# Side-chain swaps in a nanobody against a Streptomyces acyl carrier protein

Target, an acyl carrier protein from Streptomyces: MASDREELLTQLTEFVQERLLSEPDPQGLAPDTPLLEWGILTSMNTAQLLTYIRDELGTNIPPTELTGTNFQNLDSITDLVLTLR

Starting nanobody: QVQLQESGGGLVQPGGSLRLSCAASGRISSDYAMSWFRQAPGKEREFVAVARKGGSITFYADSVQGRFTVSRDDAKNTVYLQMNSLKPEDTAVYYCAILQDDDSGRLKLYWGQGTQVTVSS

The predicted pose of the binder on its target:
Amino acid sequence: MASDREELLTQLTEFVQERLLSEPDPQGLAPDTPLLEWGILTSMNTAQLLTYIRDELGTNIPPTELTGTNFQNLDSITDLVLTLR
Amino acid sequence: QVQLQESGGGLVQPGGSLRLSCAASGRISSDYAMSWFRQAPGKEREFVAVARKGGSITFYADSVQGRFTVSRDDAKNTVYLQMNSLKPEDTAVYYCAILQDDDSGRLKLYWGQGTQVTVSS
């Protein structure tokens, strides 16, 4: 069975691949893909991601947690969301 | 669509060096990023290095920092990965990826087929 972390990571990965990128990719993003440094996350899509996390995953991320370290990759975002649940 | 072809993989002893190449052909936007990933047997794919537009901005995974260097030849739409001081832990299939706008103007991630690197005595 998948753990809660694995399920959350899957949900976040699918959101980034399906909503922020144009098409599903069978190889997918790696959990450590540096979303900021690669250029996948911008100020605009970060807002879309925060809305998803709030509305679909039920977590409000305080502005003080909106840091490059926390949003560097899918692993760091997943860990932040788990911490704030 | 864009096509990516990796080359330069092979068998090398620990401490050795290899240089990987990834040539992009087909439709390539004026603003694209190229990256290297790798996947060892039984493990998740992991990020290795990225060269952003123009080639001047690079970023590396901690596990390869100081040993690997990514570079681009924009005239040939080719990215390189110079791998030095290779360790058995570097054994993996290495994939090239390109991030660019698609026909609708949204970002899309395109992958090559991969090239095997084996570091073994």

The site spans the target's R19 to Q27 stretch and the region around P34, W38 and I40. The nanobody meets it with its three binding loops (CDR1 to CDR3) and part of its framework. Both chains are numbered sequentially, without an antibody numbering scheme.

All structures and outcomes here are computed, and none is measured. Every swap is in the binder, and each mutant is compared with the parent sequence, the best design up to that point.

## Mutant 1: S35N + I98V + L107K

Binder S35 in CDR1 rests against target W38, which I98 in CDR3 only grazes. L107, also in CDR3, hydrogen-bonds through its backbone to target S22. What follows from changing all three?

Prediction: A large loss, with no reliable model of the complex. The damage cannot be assigned to any one swap.

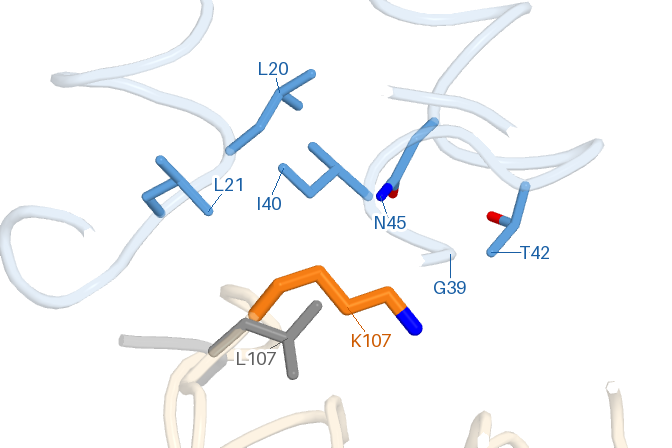
L107K near target L20, L21 and I40, with the old side chain gray, the new one orange and target residues blue. Dashes in these pictures mark polar contacts in a single prediction; a bond that most other predictions lack is treated as absent in the text.

## Mutant 2: R52K + A97L + I98R

Binder R52 in CDR2 brushes target L36, E37 and W38. In CDR3, A97 packs against that tryptophan and I98 hardly reaches it. How does this trio fare?

Prediction: The loss is large, and the binding position is uncertain. Leucine may crowd target W38, or arginine may disturb the base of CDR3, but neither is tested alone.

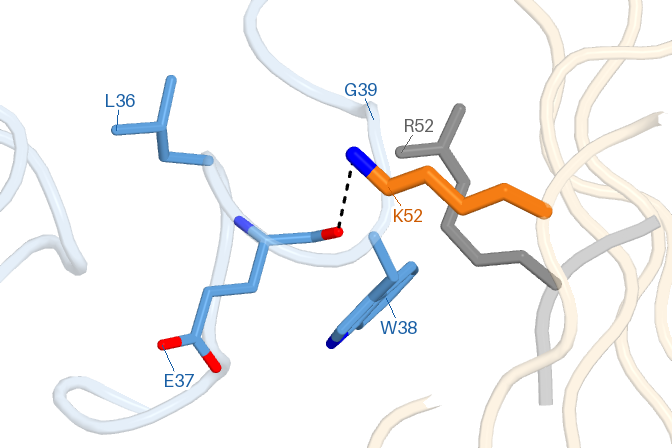
R52K beside target L36, E37 and W38.

## Mutant 3: D102Q + L107Q + L109K

Binder D102 and the backbone of L107 hydrogen-bond to target S22, while L109 leans on target W38. What do these three CDR3 swaps do?

Prediction: They bring a large loss and no trustworthy placement. Replacing two leucines with polar residues plausibly removes useful hydrophobic surface, though the effects are inseparable.

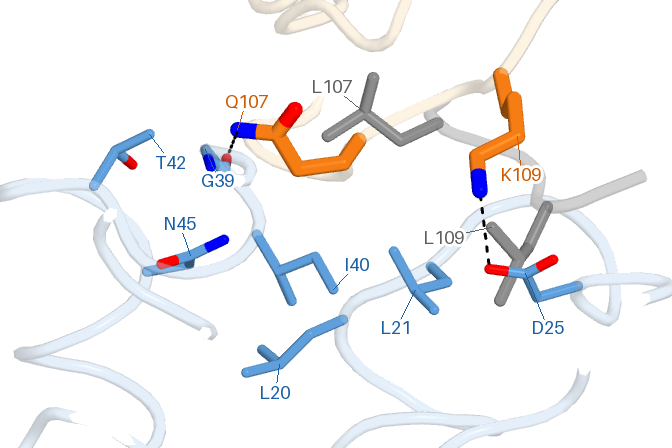
L107Q and L109K with target L21, D25 and I40.

## Mutant 4: R106K

Binder R106 in CDR3 hydrogen-bonds to the backbone of target R19 and L21 and touches S22. What happens with lysine, which has the same charge?

Prediction: A large loss, without a dependable complex. Arginine can donate hydrogen bonds over a wider span than lysine, and this particular parent may rely on them to hold its loop.

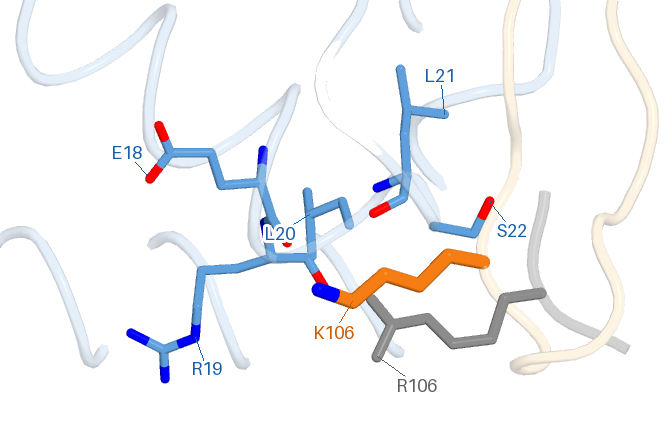
R106K laid onto the parent's pose, near target R19, L21 and S22.

## Mutant 5: L99P + R106K + L107I

In CDR3, binder L99 contacts target W38 and I40, R106 bonds to the backbone of target R19 and L21, and L107 pairs with the backbone of target S22. How does the combination compare?

Prediction: A gain, making this the new parent sequence. P99 keeps the contact with target W38, and K106 lies along target R19 to S22. I107 pairs its backbone with both target L20 and S22 and packs against L21.

Proline and β-branched isoleucine restrict the backbone, so they may settle CDR3 into a shape that tolerates lysine at 106. No single swap can take the credit, but R106K shows that an effect can depend on its neighbours.

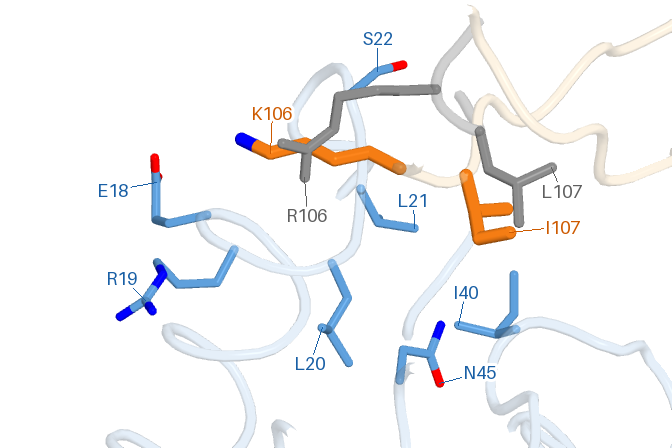
L107I and R106K along target R19 to S22.

## Mutant 6: A33N + F59W + L109F

Binder A33 in CDR1 touches target W38, F59 in CDR2 covers target P34, E37 and Q72, and L109 meets target D25, W38 and I40. What comes of enlarging each?

Prediction: The result is a large loss. N33 bonds to the backbone of target E37, but binder R52 loses its own bond there. W59 retains only target E37, and F109 trades target D25 for L21. The added bulk may shift the fit.

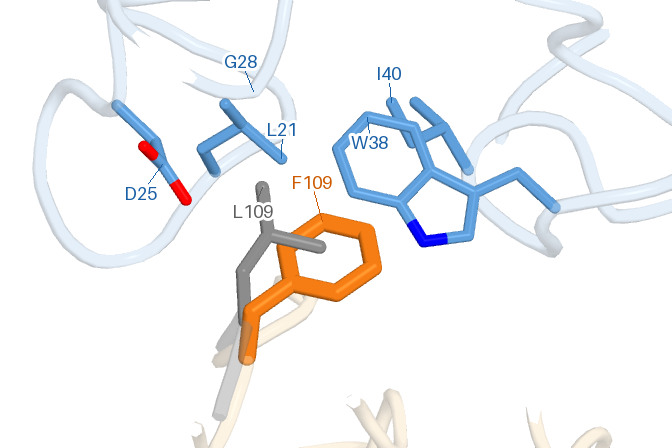
L109F among target L21, D25, W38 and I40.

## Mutant 7: F59S + P99I + K106F

Binder F59 lies on target P34, E37 and Q72, P99 on target W38, and K106 along target R19 to S22. What is the effect of replacing them?

Prediction: No convincing complex emerges, and the loss is large. Removing an aromatic surface, freeing the proline backbone and adding a ring at 106 could each contribute.

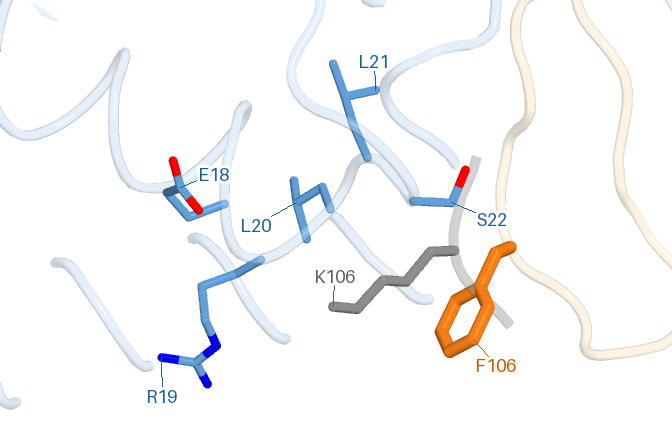
K106F laid onto the parent's pose, beside target R19 to S22.

## Mutant 8: K108Q

Binder K108 in CDR3 forms a salt bridge with target E23. How does neutral glutamine compare?

Prediction: A loss. Q108 touches target S22 instead, and the salt bridge is gone. Binder R45 picks up a bridge to target D25, while binder W111 loses its hydrogen bond to that residue. Positive charge at 108 probably helps anchor the loop to this acidic stretch.

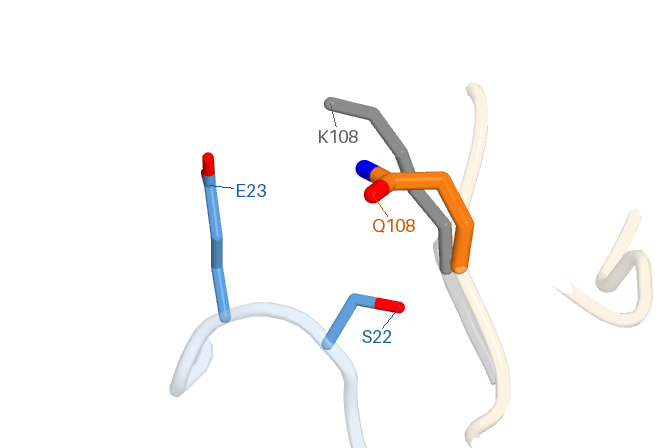
K108Q next to target S22 and E23.

## Mutant 9: L109I

Binder L109 sits against target D25, W38 and I40. Does it matter where its side chain branches?

Prediction: Yes, isoleucine gives a gain and is carried into the parent sequence. I109 touches the same three residues. Binder P99 now reaches target I40 and binder W111 reaches target Q27, although K106 slips off target R19. Branching nearer the backbone may let the neighbours pack more closely.

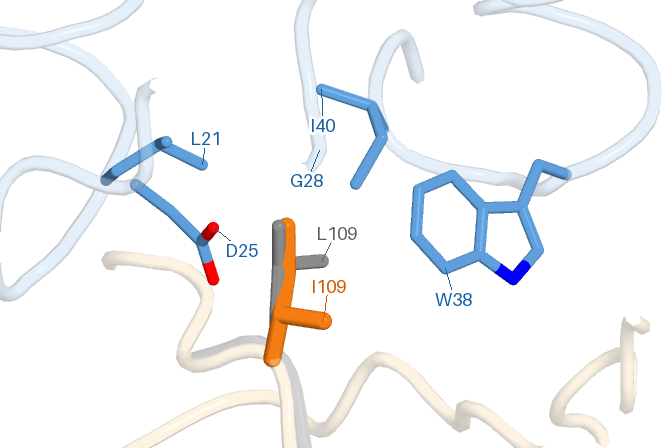
L109I with target D25, W38 and I40.

## Mutant 10: I109Y

Binder I109 contacts target D25, W38 and I40. What does tyrosine do here?

Prediction: It causes a large loss and leaves the docking unresolved. The long, flat ring is probably a poor match for a space that suits a compact aliphatic group.

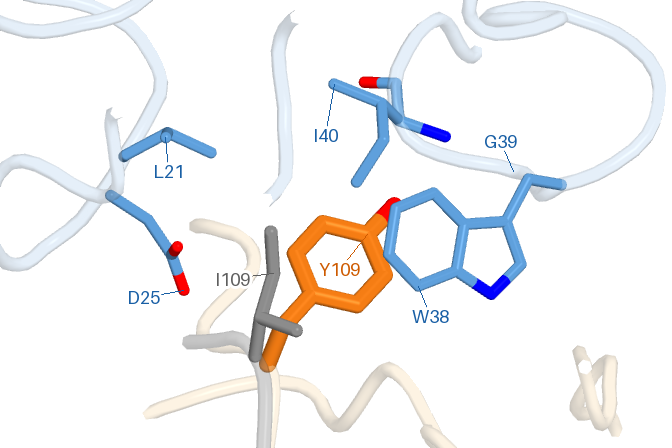
I109Y laid onto the parent's pose, near target D25, W38 and I40.

## Mutant 11: F59Y + D102Y + I107E

Binder F59 covers target P34, E37 and Q72, and D102 just grazes target S22. I107 pairs with the backbone of target L20 and S22 and packs against L21. How do two tyrosines and a glutamate perform?

Prediction: A large loss, despite new contacts. Y59 hydrogen-bonds to target Q72 and Y102 rests on target S22. E107, however, gives up target L20 and L21 and lies against hydrophobic I40. Its charge is a plausible cause, though the tyrosines cannot be excluded.

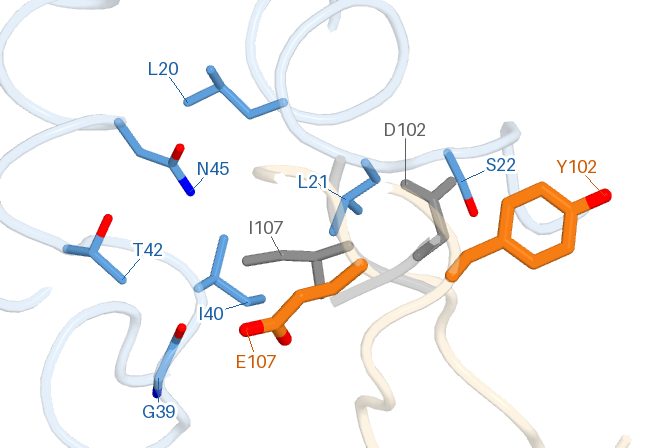
I107E and D102Y near target L20, L21, S22 and I40.

## Mutant 12: I107D

Binder I107 offers its backbone to target L20 and S22 and its side chain to L21. What changes with aspartate?

Prediction: This single swap gives a large loss. The backbone pairing survives, but the packing against target L21 disappears, and binder P99 and I109 both lose target I40. New polar contacts elsewhere do not compensate. The side chain itself seems to matter, with a carboxylate ill suited to these hydrophobic surroundings.

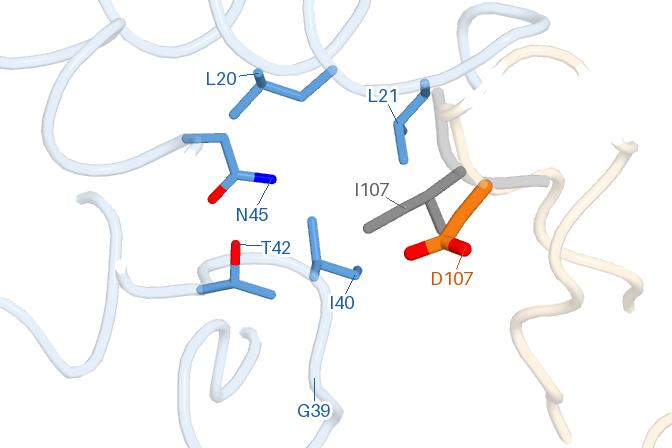
I107D near target L20, L21 and I40.

## Mutant 13: A33V

Binder A33 touches target W38. What do two more carbons do?

Prediction: Essentially no change, so the parent stays. V33 makes the same contact, suggesting room for a slightly larger group but little to earn from it.

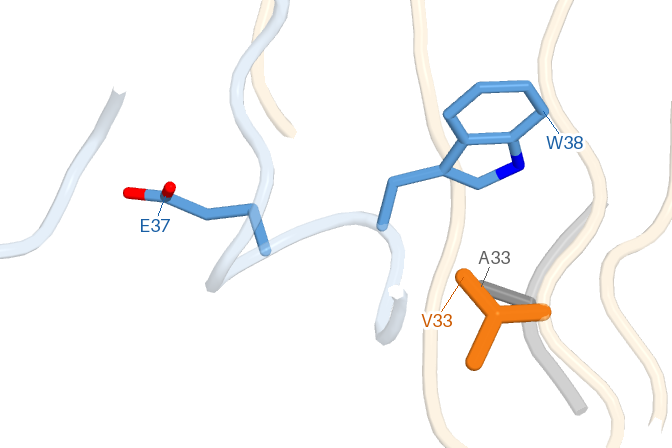
A33V beside target E37 and W38.

## Mutant 14: S35G + F59W + I109Y

Binder S35 both packs against and hydrogen-bonds to target W38. F59 covers target P34, E37 and Q72, and I109 meets target D25, W38 and I40. What results from shrinking one and enlarging two?

Prediction: The mutant suffers a large loss. G35 scarcely reaches target W38, while W59 keeps its three partners. Y109 bonds to the backbone of target G28 but leaves W38. Weaker packing around the tryptophan is a likely factor, and I109Y is also costly on its own.

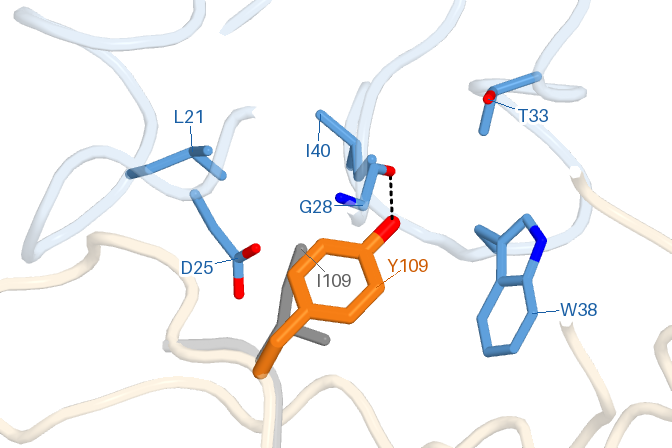
I109Y with target D25, G28, W38 and I40.

## Mutant 15: P99L + K106L + K108Y

Binder P99 contacts target W38 and I40, K106 runs along target L20 to S22, and K108 bridges to target E23. How does a more hydrophobic CDR3 fare?

Prediction: A large loss. L99 and L106 keep their predecessors' partners, but Y108 exchanges the salt bridge for a contact with target S22, and binder I109 loses target D25 and I40. The missing charge probably contributes, as with K108Q.

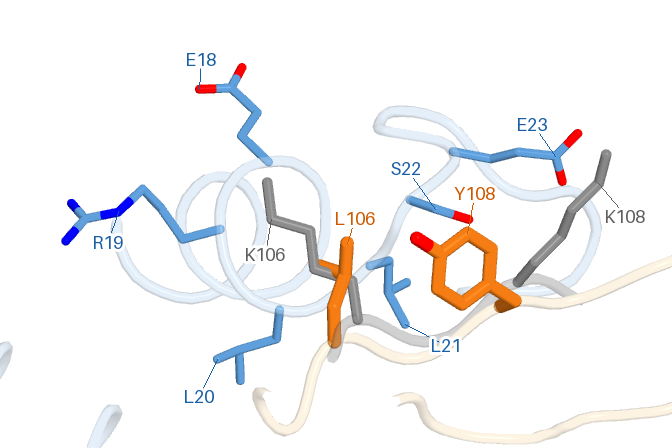
K106L and K108Y along target L20 to E23.

## Mutant 16: R52K

In this parent, binder R52 hydrogen-bonds to the backbone of target L36 and E37. What does lysine do on its own?

Prediction: The outcome is about level, and R52 stays. K52 simply rests against target E37, so those bonds appear dispensable here.

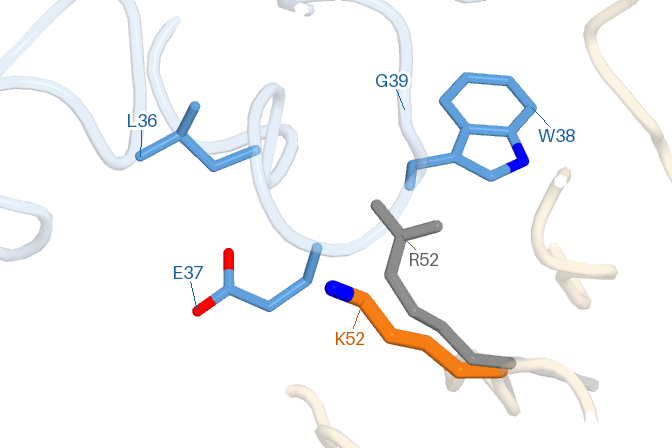
R52K near target L36 and E37.

## Mutant 17: K106R

Binder K106 lies along target L20, L21 and S22. What happens when arginine returns?

Prediction: No appreciable change, and the parent keeps lysine. R106 preserves the packing and adds hydrogen bonds to the backbone of target E18 and R19, while binder W111 loses target Q27. Unlike the starting loop, this CDR3 seems to accept either basic residue.

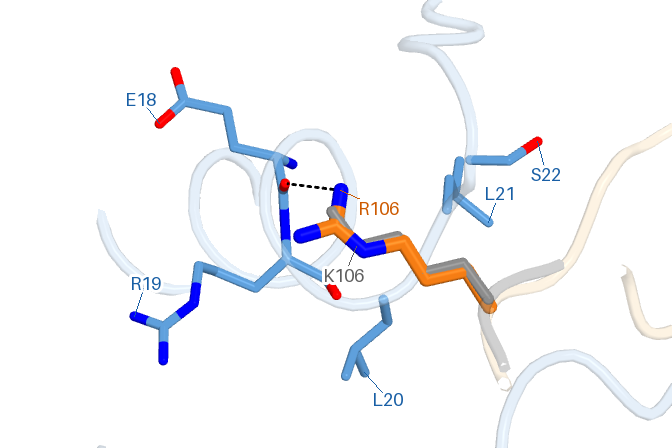
K106R alongside target E18 to S22.

## Mutant 18: S35H + P99N + K108D

Binder S35 bonds to target W38, P99 packs against target W38 and I40, and K108 pairs with target E23. What do these three swaps bring?

Prediction: They bring a large loss, with no credible bound arrangement. Histidine may crowd target W38, asparagine removes a nonpolar ring, and aspartate could repel target E23. Their separate shares are unknown.

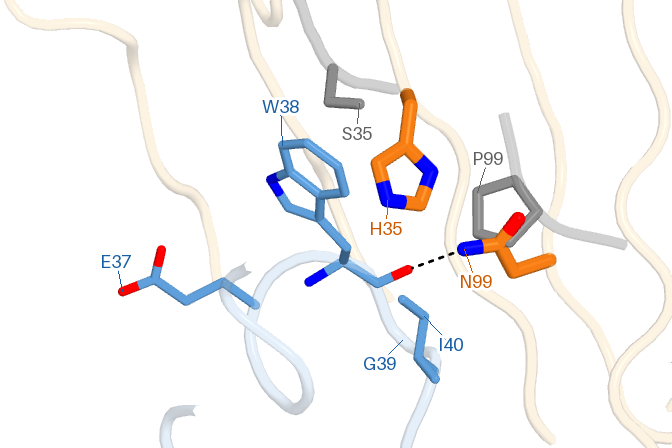
P99N and S35H around target W38 and I40.

## What this target wants from a binder

The best design is mutant 9, carrying L99P + R106K + L107I + L109I. It shows a large predicted gain over the start, and its modelled interface is moderately confident.

Final sequence: QVQLQESGGGLVQPGGSLRLSCAASGRISSDYAMSWFRQAPGKEREFVAVARKGGSITFYADSVQGRFTVSRDDAKNTVYLQMNSLKPEDTAVYYCAIPQDDDSGKIKIYWGQGTQVTVSS

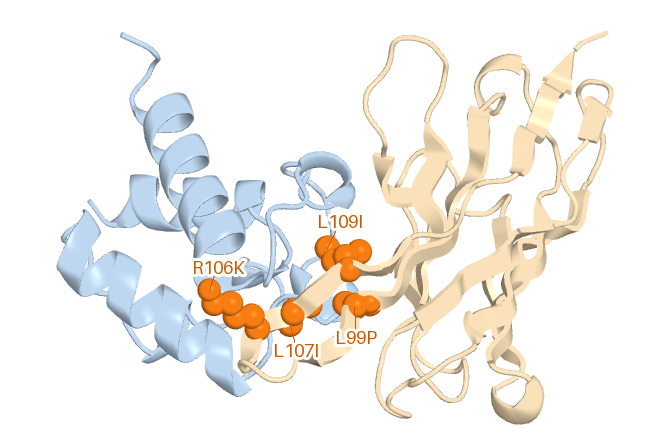
The whole final complex, with the target pale blue, the binder pale orange and side chains that differ from the start as orange spheres.

The predictions favor a close, mostly nonpolar enclosure of target W38, built from binder A33, S35, F37, V50, A97, P99, I109 and W111. Position 109 does best with isoleucine, and 33 accepts alanine or valine. Proline at 99 and phenylalanine at 59, over target P34, E37 and Q72, belong to the best design, though neither position is tested alone.

Along target L20 to E23, the models favor backbone pairing and a hydrophobic side chain at binder 107, plus a positive charge at 108 facing target E23. Lysine and arginine serve about equally at 52 and 106 in the final design, although the starting loop needs arginine at 106.

The predictions argue against acids at 107, aromatic rings at 109 and removing the charge at 108. Extra hydrogen bonds alone are a poor guide, since several mutants add them and still show a predicted loss.